# Mutating an antibody Fv against a Mesorhizobium plasmid stabilization protein

An arginine on a loop, directly after a run of acidic residues, was the landmark of this site on the target, a plasmid stabilization protein from an unclassified Mesorhizobium. Nearby strands offered leucine and isoleucine side chains.

Target sequence: MKTIILSVSAARDLDNLPADIREQVSEGLIAYAVTGSGDVKRLSGRDGYRLRIGRYRVIFDEDRATILAIYIGKRETTTYSRP

Starting Fv: VH: EVQLVQSGAEVKKPGSSVKVSCKASGGTFRMYVISWVRQAPGQGLEWMGGILLILDTANYAQKFQGRVTITADESTSTAYMELSSLRSEDTAVYYCARGDGALPRGIVSWGQGTLVTVSS VL: NFMLTQPHSVSESPGKTVTISCTRSSGSIGDGYVYWYQQRPGSAPTTVIYRDDKRPSGVPDRFSGSIDSSSNSASLTISGLKTEDEADYYCQSSDSKLRILVFGGGTKLTVL

Modelled complex:
């Protein structure tokens, strides 16, 4: 089981989601941290990964102990320019 | 391809401070860790510390805790390492290095190095 | 918290294979990824192995990395040795909870 850390941006993104979507995204992240299961792909041409949860995605990096959530957005906003 | 270009060589007196800069080009600056590694003449590589830009936090090797400060300026894509209370044994080449992703795990790109000489 | 121990030097003839060991003093070698750096005299280091066994673009496939849990060590193996491989080699691992990097002492490879 890995520790989940949210960046300031990811925490704000999560907080801004509708309550049911926030719960869904949180549960998807927790399930990934516990089981390693999820719709995960490596980002093209960059370090990091994306975890898809419904219409949303979490951009993250990970090592053997930690999942660092970088930002969270809708899939239709893939041009979303976030650090 | 991320490139790291460091400031030039410095000669310092014991008891003073030095601040070395490291400008990154390429990639998204806040998406990676910047580490600082030094190498005294004839010696091995020694990790001093690093800054996790996405979390705006720095971590330091215990040996340097209290003497080293690592910062970054995102607007200029530049990291800095400042080492205070310099001694002759701080004479070394100081490297900045781009980490493998946003978490501190290892290094994938190295700066050219900055020689800092501490002499009276 | 832990140390990484490497042999001080190794040597081998051109065309042969050399293995450089990197032994972790406490905790498991598998608790963090292992990286290998090559440093030729007068030059900055370059990364030759990342995340235990992966090669960056441009690094020949005769360089390989491996992990051995039973000896609590990592290894860099260079096959088909060339004189240009003569360099210092460093292993490095991390403590992800403390967010620190730990370097081995380095190994001087001589190609005779």
């Amino acid at each position: 089981m890995k520790t989940i850390i949210l960046s300031v941006s990811a925490a704000r993104d999560l907080d801004n989601l509708p309550a049911d979507i926030r719960e869904q995204v949180s549960e998807g992240l927790i399930a990934y941290a516990v089981t390693g299961s999820g719709d995960v792909k490596r980002l093209s041409g960059r370090d990091g990964y994306r975890l898809r949860i419904g219409r949303y995605r979490v951009i993250f990096d990970e090592d053997r102990a930690t999942i660092l959530a970088i930002y969270i957005g809708k899939r239709e906003t893939t041009t979303y320019s976030r650090p | 391809e991320v490139q790291l270009v460091q400031s030039g060589a410095e000669v310092k007196k014991p008891g003073s401070s030095v601040k070395v800069s490291c400008k990154a080009s390429g990639g998204t600056f806040r998406m990676y860790v910047i580490s600082w590694v030094r190498q005294a003449p004839g010696q091995g590589l020694e990790w001093m510390g690093g800054i996790l830009l996405i979390l705006d936090t720095a971590n330091y090797a215990q040996k340097f805790q209290g003497r080293v400060t690592i910062t970054a300026d995102e607007s200029t894509s530049t990291a800095y390492m400042e080492l205070s209370s310099l001694r002759s044994e701080d004479t070394a080449v100081y490297y900045c290095a781009r980490g493998d992703g946003a978490l501190p795990r290892g290094i994938v790109s190295w700066g050219q190095g900055t020689l800092v000489t501490v002499s009276s | 918290n832990f140390m990484l121990t490497q042999p001080h030097s190794v040597s081998e003839s051109p065309g042969k294979t050399v293995t450089i060991s990197c032994t972790r003093s406490s905790g498991s070698i598998g608790d963090g990824y292992v990286y290998w750096y090559q440093q030729r005299p007068g030059s900055a280091p370059t990364t030759v192995i990342y995340r235990d066994d992966k090669r960056p673009s441009g690094v020949p496939d005769r360089f390989s990395g491996s992990i051995d849990s039973s000896s609590n060590s990592a290894s860099l193996t260079i096959s088909g040795l060339k004189t240009e491989d003569e360099a210092d080699y460093y292993c490095q691992s991390s403590d992800s909870k403390l967010r620190i990097l730990v370097f081995g002492g380095g190994t001087k490879l001589t190609v005779l």

Nothing was measured in a lab: every structure and outcome was computed. Numbering is sequential along each chain and follows no antibody scheme. Binder residues are marked heavy or light, and all others belong to the target.

## 1. Heavy Arg98 and heavy Leu103

This CDR-H3 mutant had leucine in place of heavy Arg98, which formed a salt bridge with Asp47, and histidine in place of heavy Leu103, which lay against Asp61, Glu62, Asp63, Thr66 and Leu68.

The computed guess was that the pair greatly weakened binding. No reliable pose emerged. Losing either the charge pair or the nonpolar fit could have been responsible.

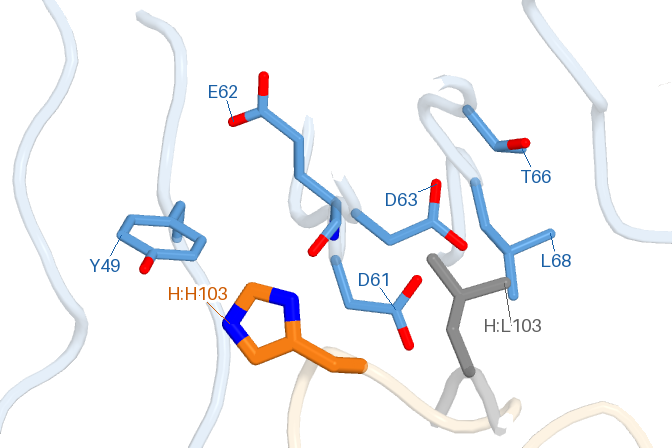
Histidine (orange) in place of heavy Leu103 (gray), with target residues in blue, including Asp61, Asp63 and Leu68. Here and below, any dashes link polar atoms that lie close in one sampled model; the text goes by what most predictions agree on, which may be fewer bonds.

## 2. Heavy Arg30 and heavy Leu103

Alanine went in place of heavy Arg30, which grazed Pro83 from CDR-H1, and lysine in place of heavy Leu103, which spanned the acidic run and Leu68.

With these mutations, predicted affinity fell sharply, and the Fv could not be placed with confidence. Neighboring acids might seem to invite lysine, but this spot may have needed nonpolar packing more than charge.

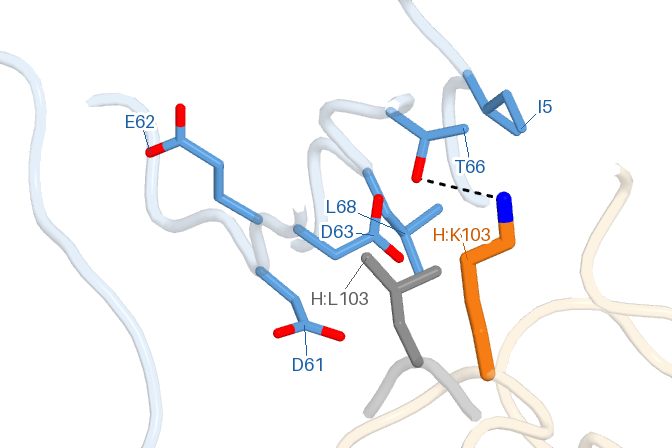
Lysine in place of heavy Leu103, with target Asp61, Glu62, Asp63 and Leu68.

## 3. Heavy Gly101 and light Asp31

Lysine in place of heavy Gly101 came with tyrosine in place of light Asp31. The glycine had brushed Asp47 and Asp61, the aspartate Arg64.

The model said the pair weakened the interface. It gave no trustworthy pose, so crowding by the larger side chains was only a conjecture.

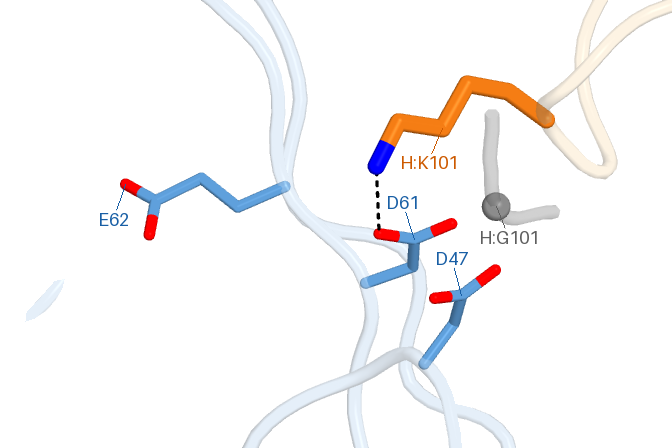
Lysine in place of heavy Gly101, with target Asp47, Asp61 and Glu62.

## 4. Heavy Thr28 and light Gly30

Under evaluation were tryptophan in place of heavy Thr28, which skimmed Pro83, and glutamate in place of light Gly30, which made a backbone hydrogen bond to Arg64.

The mutant was predicted to bind about as tightly as the running best, and was not kept. Tryptophan reached Arg46, Tyr80 and Ser81, and glutamate preserved the backbone bond. Extra contact brought no net benefit.

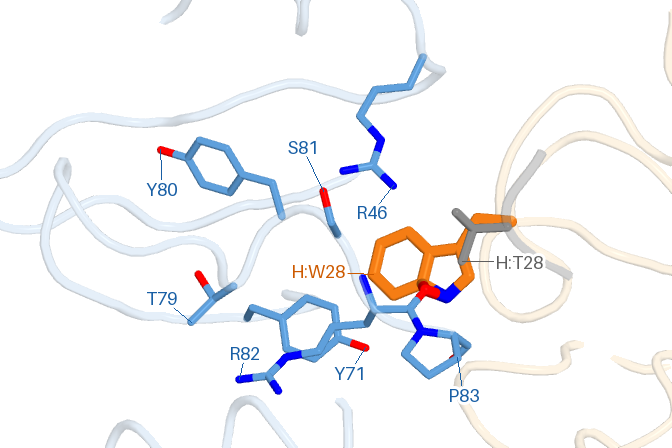
Tryptophan in place of heavy Thr28, with target Arg46, Tyr80, Ser81 and Pro83.

## 5. Light Gly30

Arginine went in place of light Gly30, the CDR-L1 residue whose backbone bonded to Arg64.

The prediction was that binding stayed about the same, so the starting design remained the running best. The bond survived, presumably because it needed no side chain. Elsewhere, heavy Thr28 settled against Pro83 and heavy Arg98 lost its salt bridge.

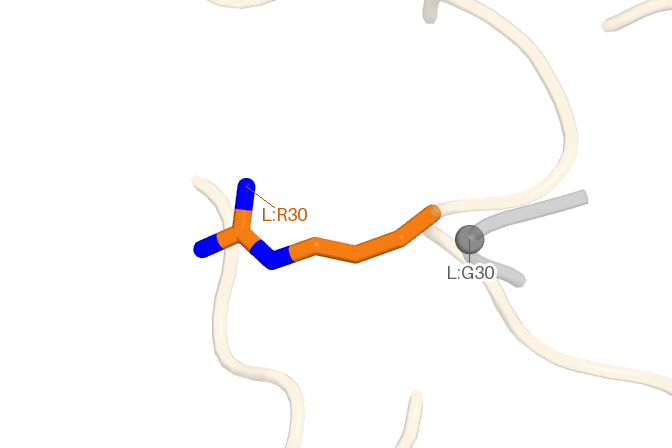
Arginine in place of light Gly30, with no target residue near enough to draw.

## 6. Heavy Ile54 and heavy Leu103

Leucine went in place of heavy Ile54, which covered Leu68 and Ile70 from CDR-H2, and valine in place of heavy Leu103, which reached from the acidic run to Thr66 and Leu68.

With both, modelled affinity fell. Heavy Leu54 kept its predecessor's contacts and added Ser7, while heavy Val103 lost Thr66. The shorter valine was the likelier cause, though it was not tested alone.

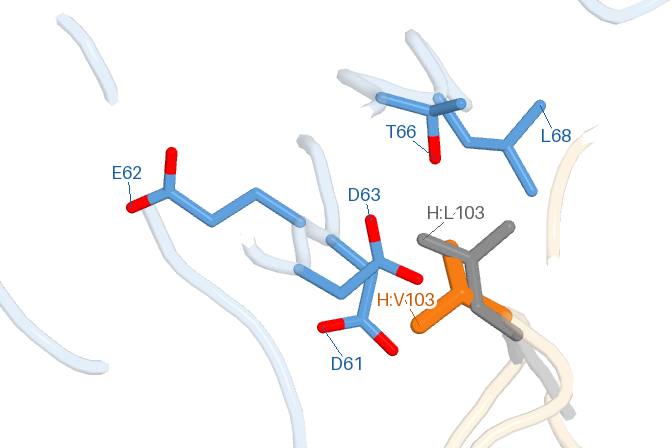
Valine in place of heavy Leu103, with target Asp63, Thr66 and Leu68.

## 7. Light Gly32

This mutant had glutamine in place of light Gly32, a CDR-L1 residue in faint contact with Arg64.

The model said glutamine strengthened the interface, and the mutant became the running best. Light Gln32 lay against Asp63, hydrogen-bonded to it and made a backbone bond to Arg64. Light Ser96 also gained a hydrogen bond to Thr66. The amide apparently supplied a donor with enough reach for the acidic loop.

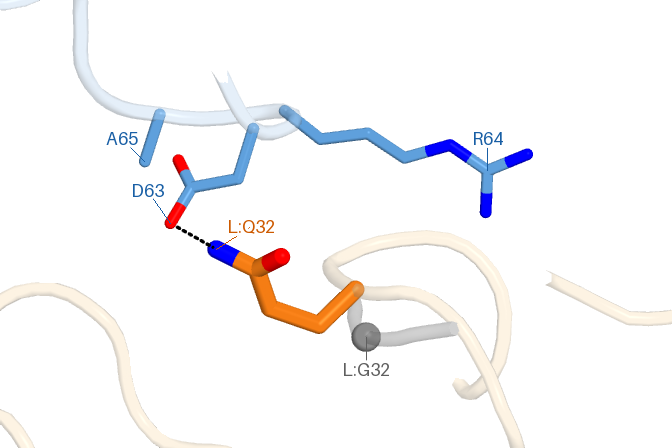
Glutamine in place of light Gly32, with target Asp63, Arg64 and Ala65.

## 8. Light Gly30 and light Arg99

Next evaluated were serine in place of light Gly30, the backbone partner of Arg64, and glycine in place of light Arg99, which just reached Ile5.

The result was a looser predicted binder than the running best. Serine kept the backbone bond, but light Gly99 made no lasting contact and light Ser96 lost Thr66. Glycine may have made CDR-L3 too flexible.

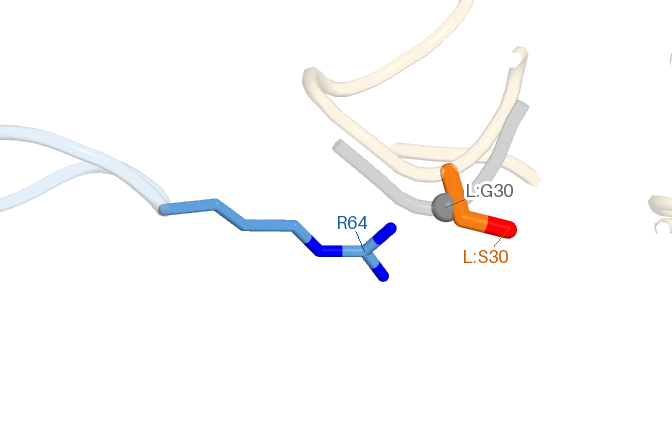
Serine in place of light Gly30, with target Arg64.

## 9. Heavy Tyr32 and light Arg51

Glutamate went in place of both heavy Tyr32 and light Arg51, which had lightly touched Asp47 and Tyr49, respectively.

The computed guess was that the pair weakened binding. Heavy Glu32 pressed against Asp47, suggesting charge repulsion, and light Glu51 found no stable partner. CDR-H2 also gained contact with Tyr71 while losing some packing on Ile5 and Leu68.

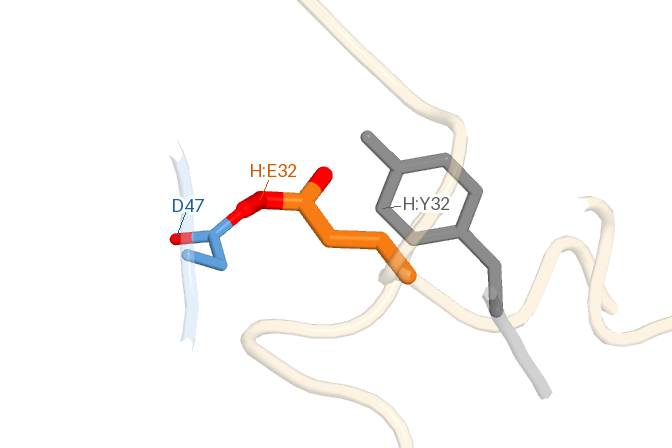
Glutamate in place of heavy Tyr32, with target Asp47.

## 10. Light Gly30 and light Gln32

Isoleucine went in place of light Gly30, and glycine in place of light Gln32. Both old residues made backbone bonds to Arg64, and the glutamine also held Asp63.

With these mutations, predicted affinity fell. Isoleucine retained its backbone bond, but glycine only grazed Arg64, and light Ser96 lost Thr66. Undoing the glutamine's earlier gain was the simplest explanation.

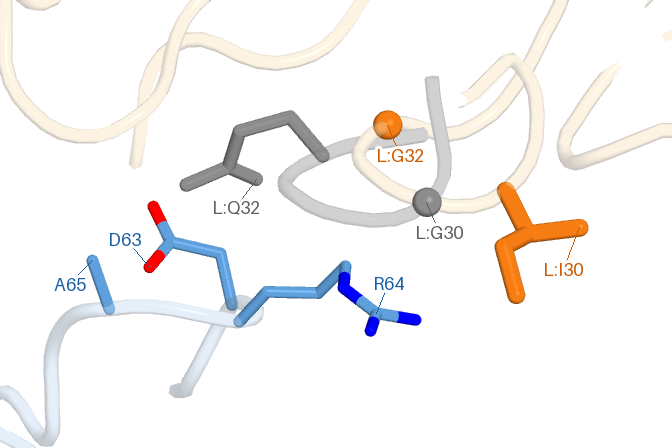
Glycine in place of light Gln32 and isoleucine in place of light Gly30, with target Asp63, Arg64 and Ala65.

## 11. Heavy Leu55 and heavy Ala102

Glutamate went in place of heavy Leu55, which rested on Ile5 and Leu68, and glutamine in place of heavy Ala102, whose backbone bonded to Asp61.

The model said the pair weakened the interface. Glutamine kept that bond and leaned on Asp61 and Ile70, but glutamate made only glancing contacts, and heavy Ile54 slipped off Leu68. A carboxylate probably suited this hydrophobic patch poorly.

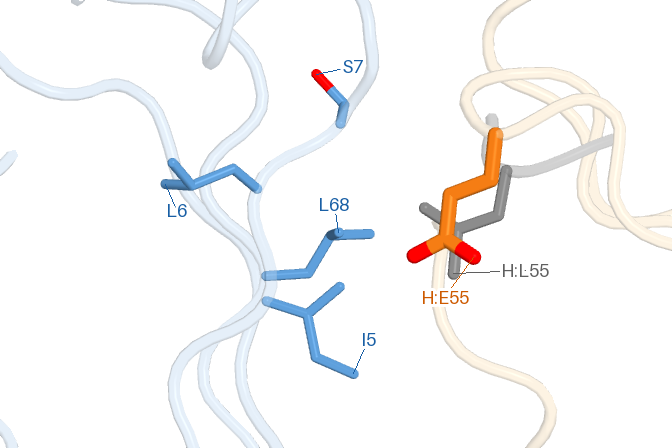
Glutamate in place of heavy Leu55, with target Ile5, Ser7 and Leu68.

## 12. Heavy Met31

The mutation evaluated was valine in place of heavy Met31, which lay on Ile70.

The mutant was predicted to bind more loosely than the running best. Valine merely brushed Pro83, although heavy Ile54 gained Ser7. This CDR-H1 position seemed to need a longer side chain to reach Ile70.

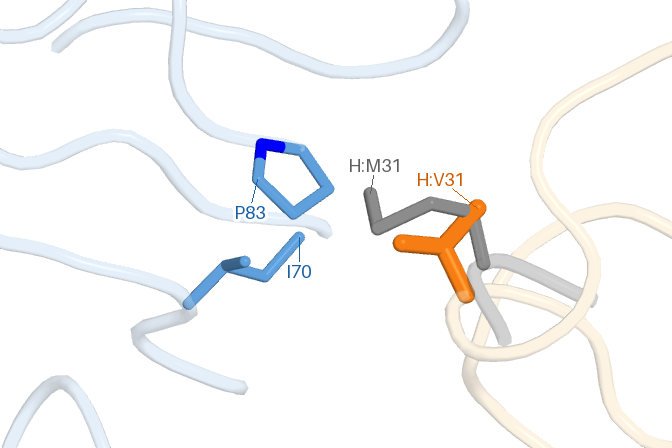
Valine in place of heavy Met31, with target Ile70 and Pro83.

## 13. Light Gln32 and light Asp52

Methionine went in place of light Gln32, which bonded to Asp63 and Arg64, and phenylalanine in place of light Asp52, the CDR-L2 salt-bridge partner of Arg64.

The prediction was that binding weakened. Methionine hardly met the loop, phenylalanine made no persistent contact, and light Tyr33 came off Arg64. This charged loop apparently required polar partners.

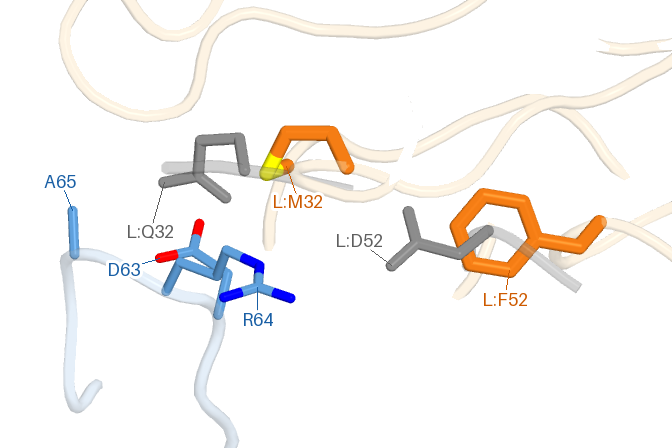
Methionine in place of light Gln32 and phenylalanine in place of light Asp52, with target Asp63, Arg64 and Ala65.

## 14. Light Ser96

Lysine went in place of light Ser96, which hydrogen-bonded to Asp63 and Thr66 from CDR-L3.

With lysine, computed affinity fell steeply. It traded those bonds for contact with Ala65, while heavy Ile54 lost Leu68 and Ile70, and heavy Leu55 lost Leu68. The long side chain may have pushed the whole Fv out of position.

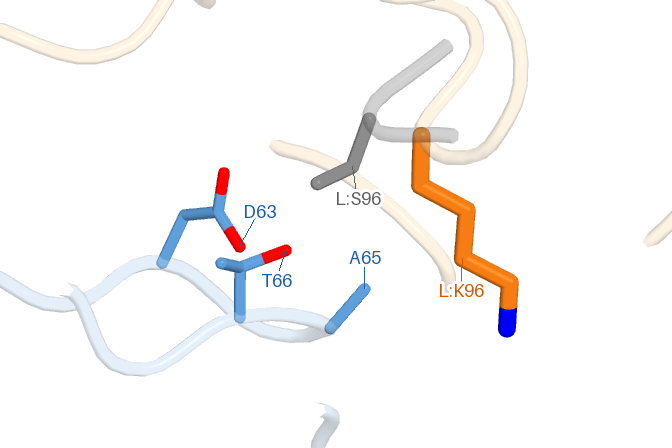
Lysine in place of light Ser96, with target Asp63, Ala65 and Thr66.

## 15. Heavy Arg105 and light Lys54

Asparagine went in place of both heavy Arg105 and light Lys54. The arginine had formed a salt bridge with Asp61 and bonded to the Glu62 backbone; the lysine had no regular target partner.

The model said the pair strengthened the interface, and both were carried forward. Heavy Asn105 and light Tyr33 settled against Asp63, while light Asn54 stayed unengaged. Light Gln32 and light Arg51 gained bonds to the backbones of Arg64 and Glu62, respectively. A smaller CDR-H3 residue perhaps let the light chain approach, though neither mutation was isolated.

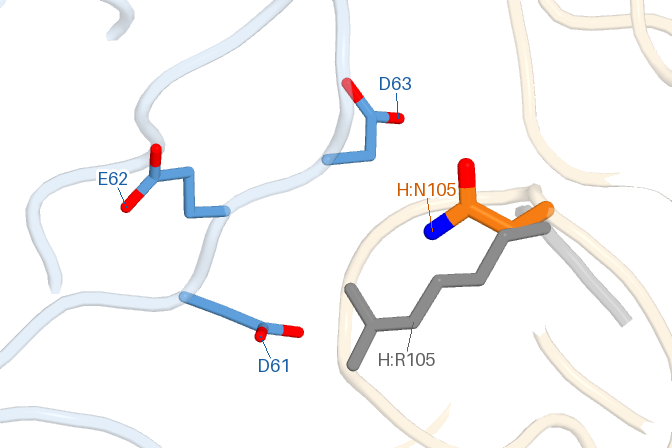
Asparagine in place of heavy Arg105, with target Asp61, Glu62 and Asp63.

## 16. Heavy Met31 and heavy Ile54

Under evaluation were tyrosine in place of heavy Met31, which touched Ile70, and leucine in place of heavy Ile54, then resting on Leu68.

The mutant was a tighter predicted binder and became the running best. Tyrosine kept Ile70, added Asp47, Gly48 and Asp61, and hydrogen-bonded to Asp61. Leucine met Ile70 and bonded to Val8, backbone to backbone. The light chain's newest backbone bonds were lost. A hydroxyl-tipped ring plausibly suited this border between nonpolar and acidic surfaces, but either mutation could have driven the gain.

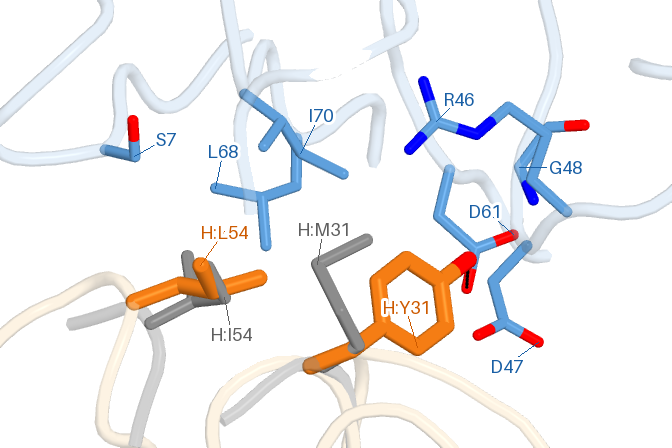
Tyrosine in place of heavy Met31 and leucine in place of heavy Ile54, with target Asp47, Asp61, Leu68 and Ile70.

## 17. Light Gln32 and light Ser96

Lysine went in place of light Gln32, which hydrogen-bonded to Asp63, and tyrosine in place of light Ser96, by then only skirting Ala65 and Thr66.

The computed guess was that the pair greatly weakened binding. No dependable pose was available to explain it, though bulk in place of light Ser96 was again a suspect.

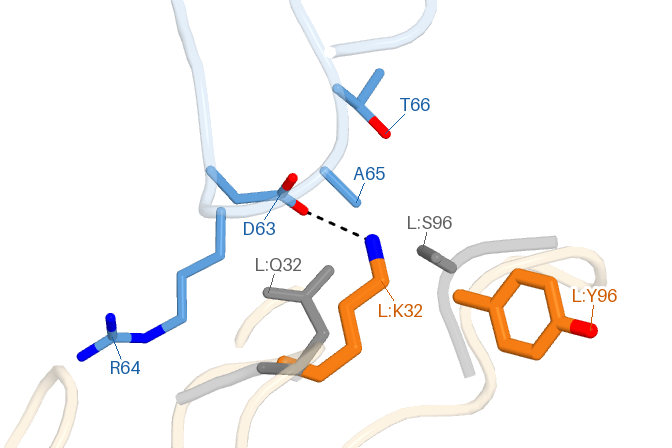
Lysine in place of light Gln32 and tyrosine in place of light Ser96, with target Asp63, Arg64, Ala65 and Thr66.

## What the predictions favored

Mutant 16 was the overall best, predicted to bind far better than the start. It carried heavy Tyr31, heavy Leu54, heavy Asn105, light Gln32 and light Asn54.

Final Fv: VH: EVQLVQSGAEVKKPGSSVKVSCKASGGTFRYYVISWVRQAPGQGLEWMGGILLLLDTANYAQKFQGRVTITADESTSTAYMELSSLRSEDTAVYYCARGDGALPNGIVSWGQGTLVTVSS VL: NFMLTQPHSVSESPGKTVTISCTRSSGSIGDQYVYWYQQRPGSAPTTVIYRDDNRPSGVPDRFSGSIDSSSNSASLTISGLKTEDEADYYCQSSDSKLRILVFGGGTKLTVL

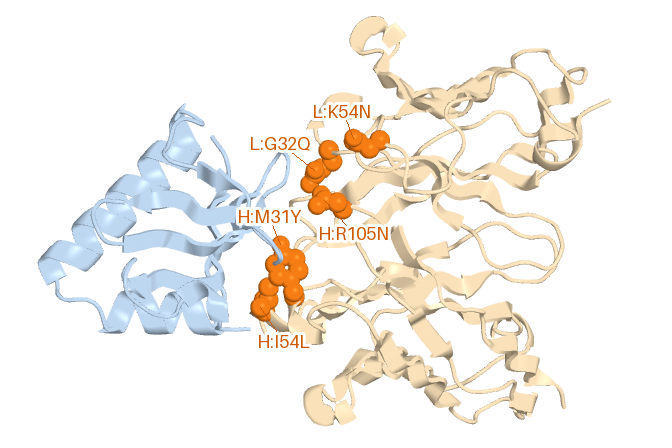
The final complex, with the target pale blue, the binder pale orange and side chains that differ from the start as orange spheres.

Over Ile5, Leu68 and Ile70, the predictions favored nonpolar side chains: heavy Leu54, heavy Leu55 and heavy Leu103. Beside them they favored the reach of heavy Tyr31, which bonded to Asp61 along with the backbone of heavy Ala102. Asp63 was best served by the neutral amides of light Gln32 and heavy Asn105, and Arg64 by the charge of light Asp52, the ring of light Tyr33 and the backbone of light Gly30.

Single mutations argued against a short side chain at heavy position 31 and against lysine at light position 96. Paired mutations, with less certainty, argued against replacing heavy Leu103, setting acids beside Asp47 or the hydrophobic strands, and giving Asp63 and Arg64 nonpolar partners in place of polar ones.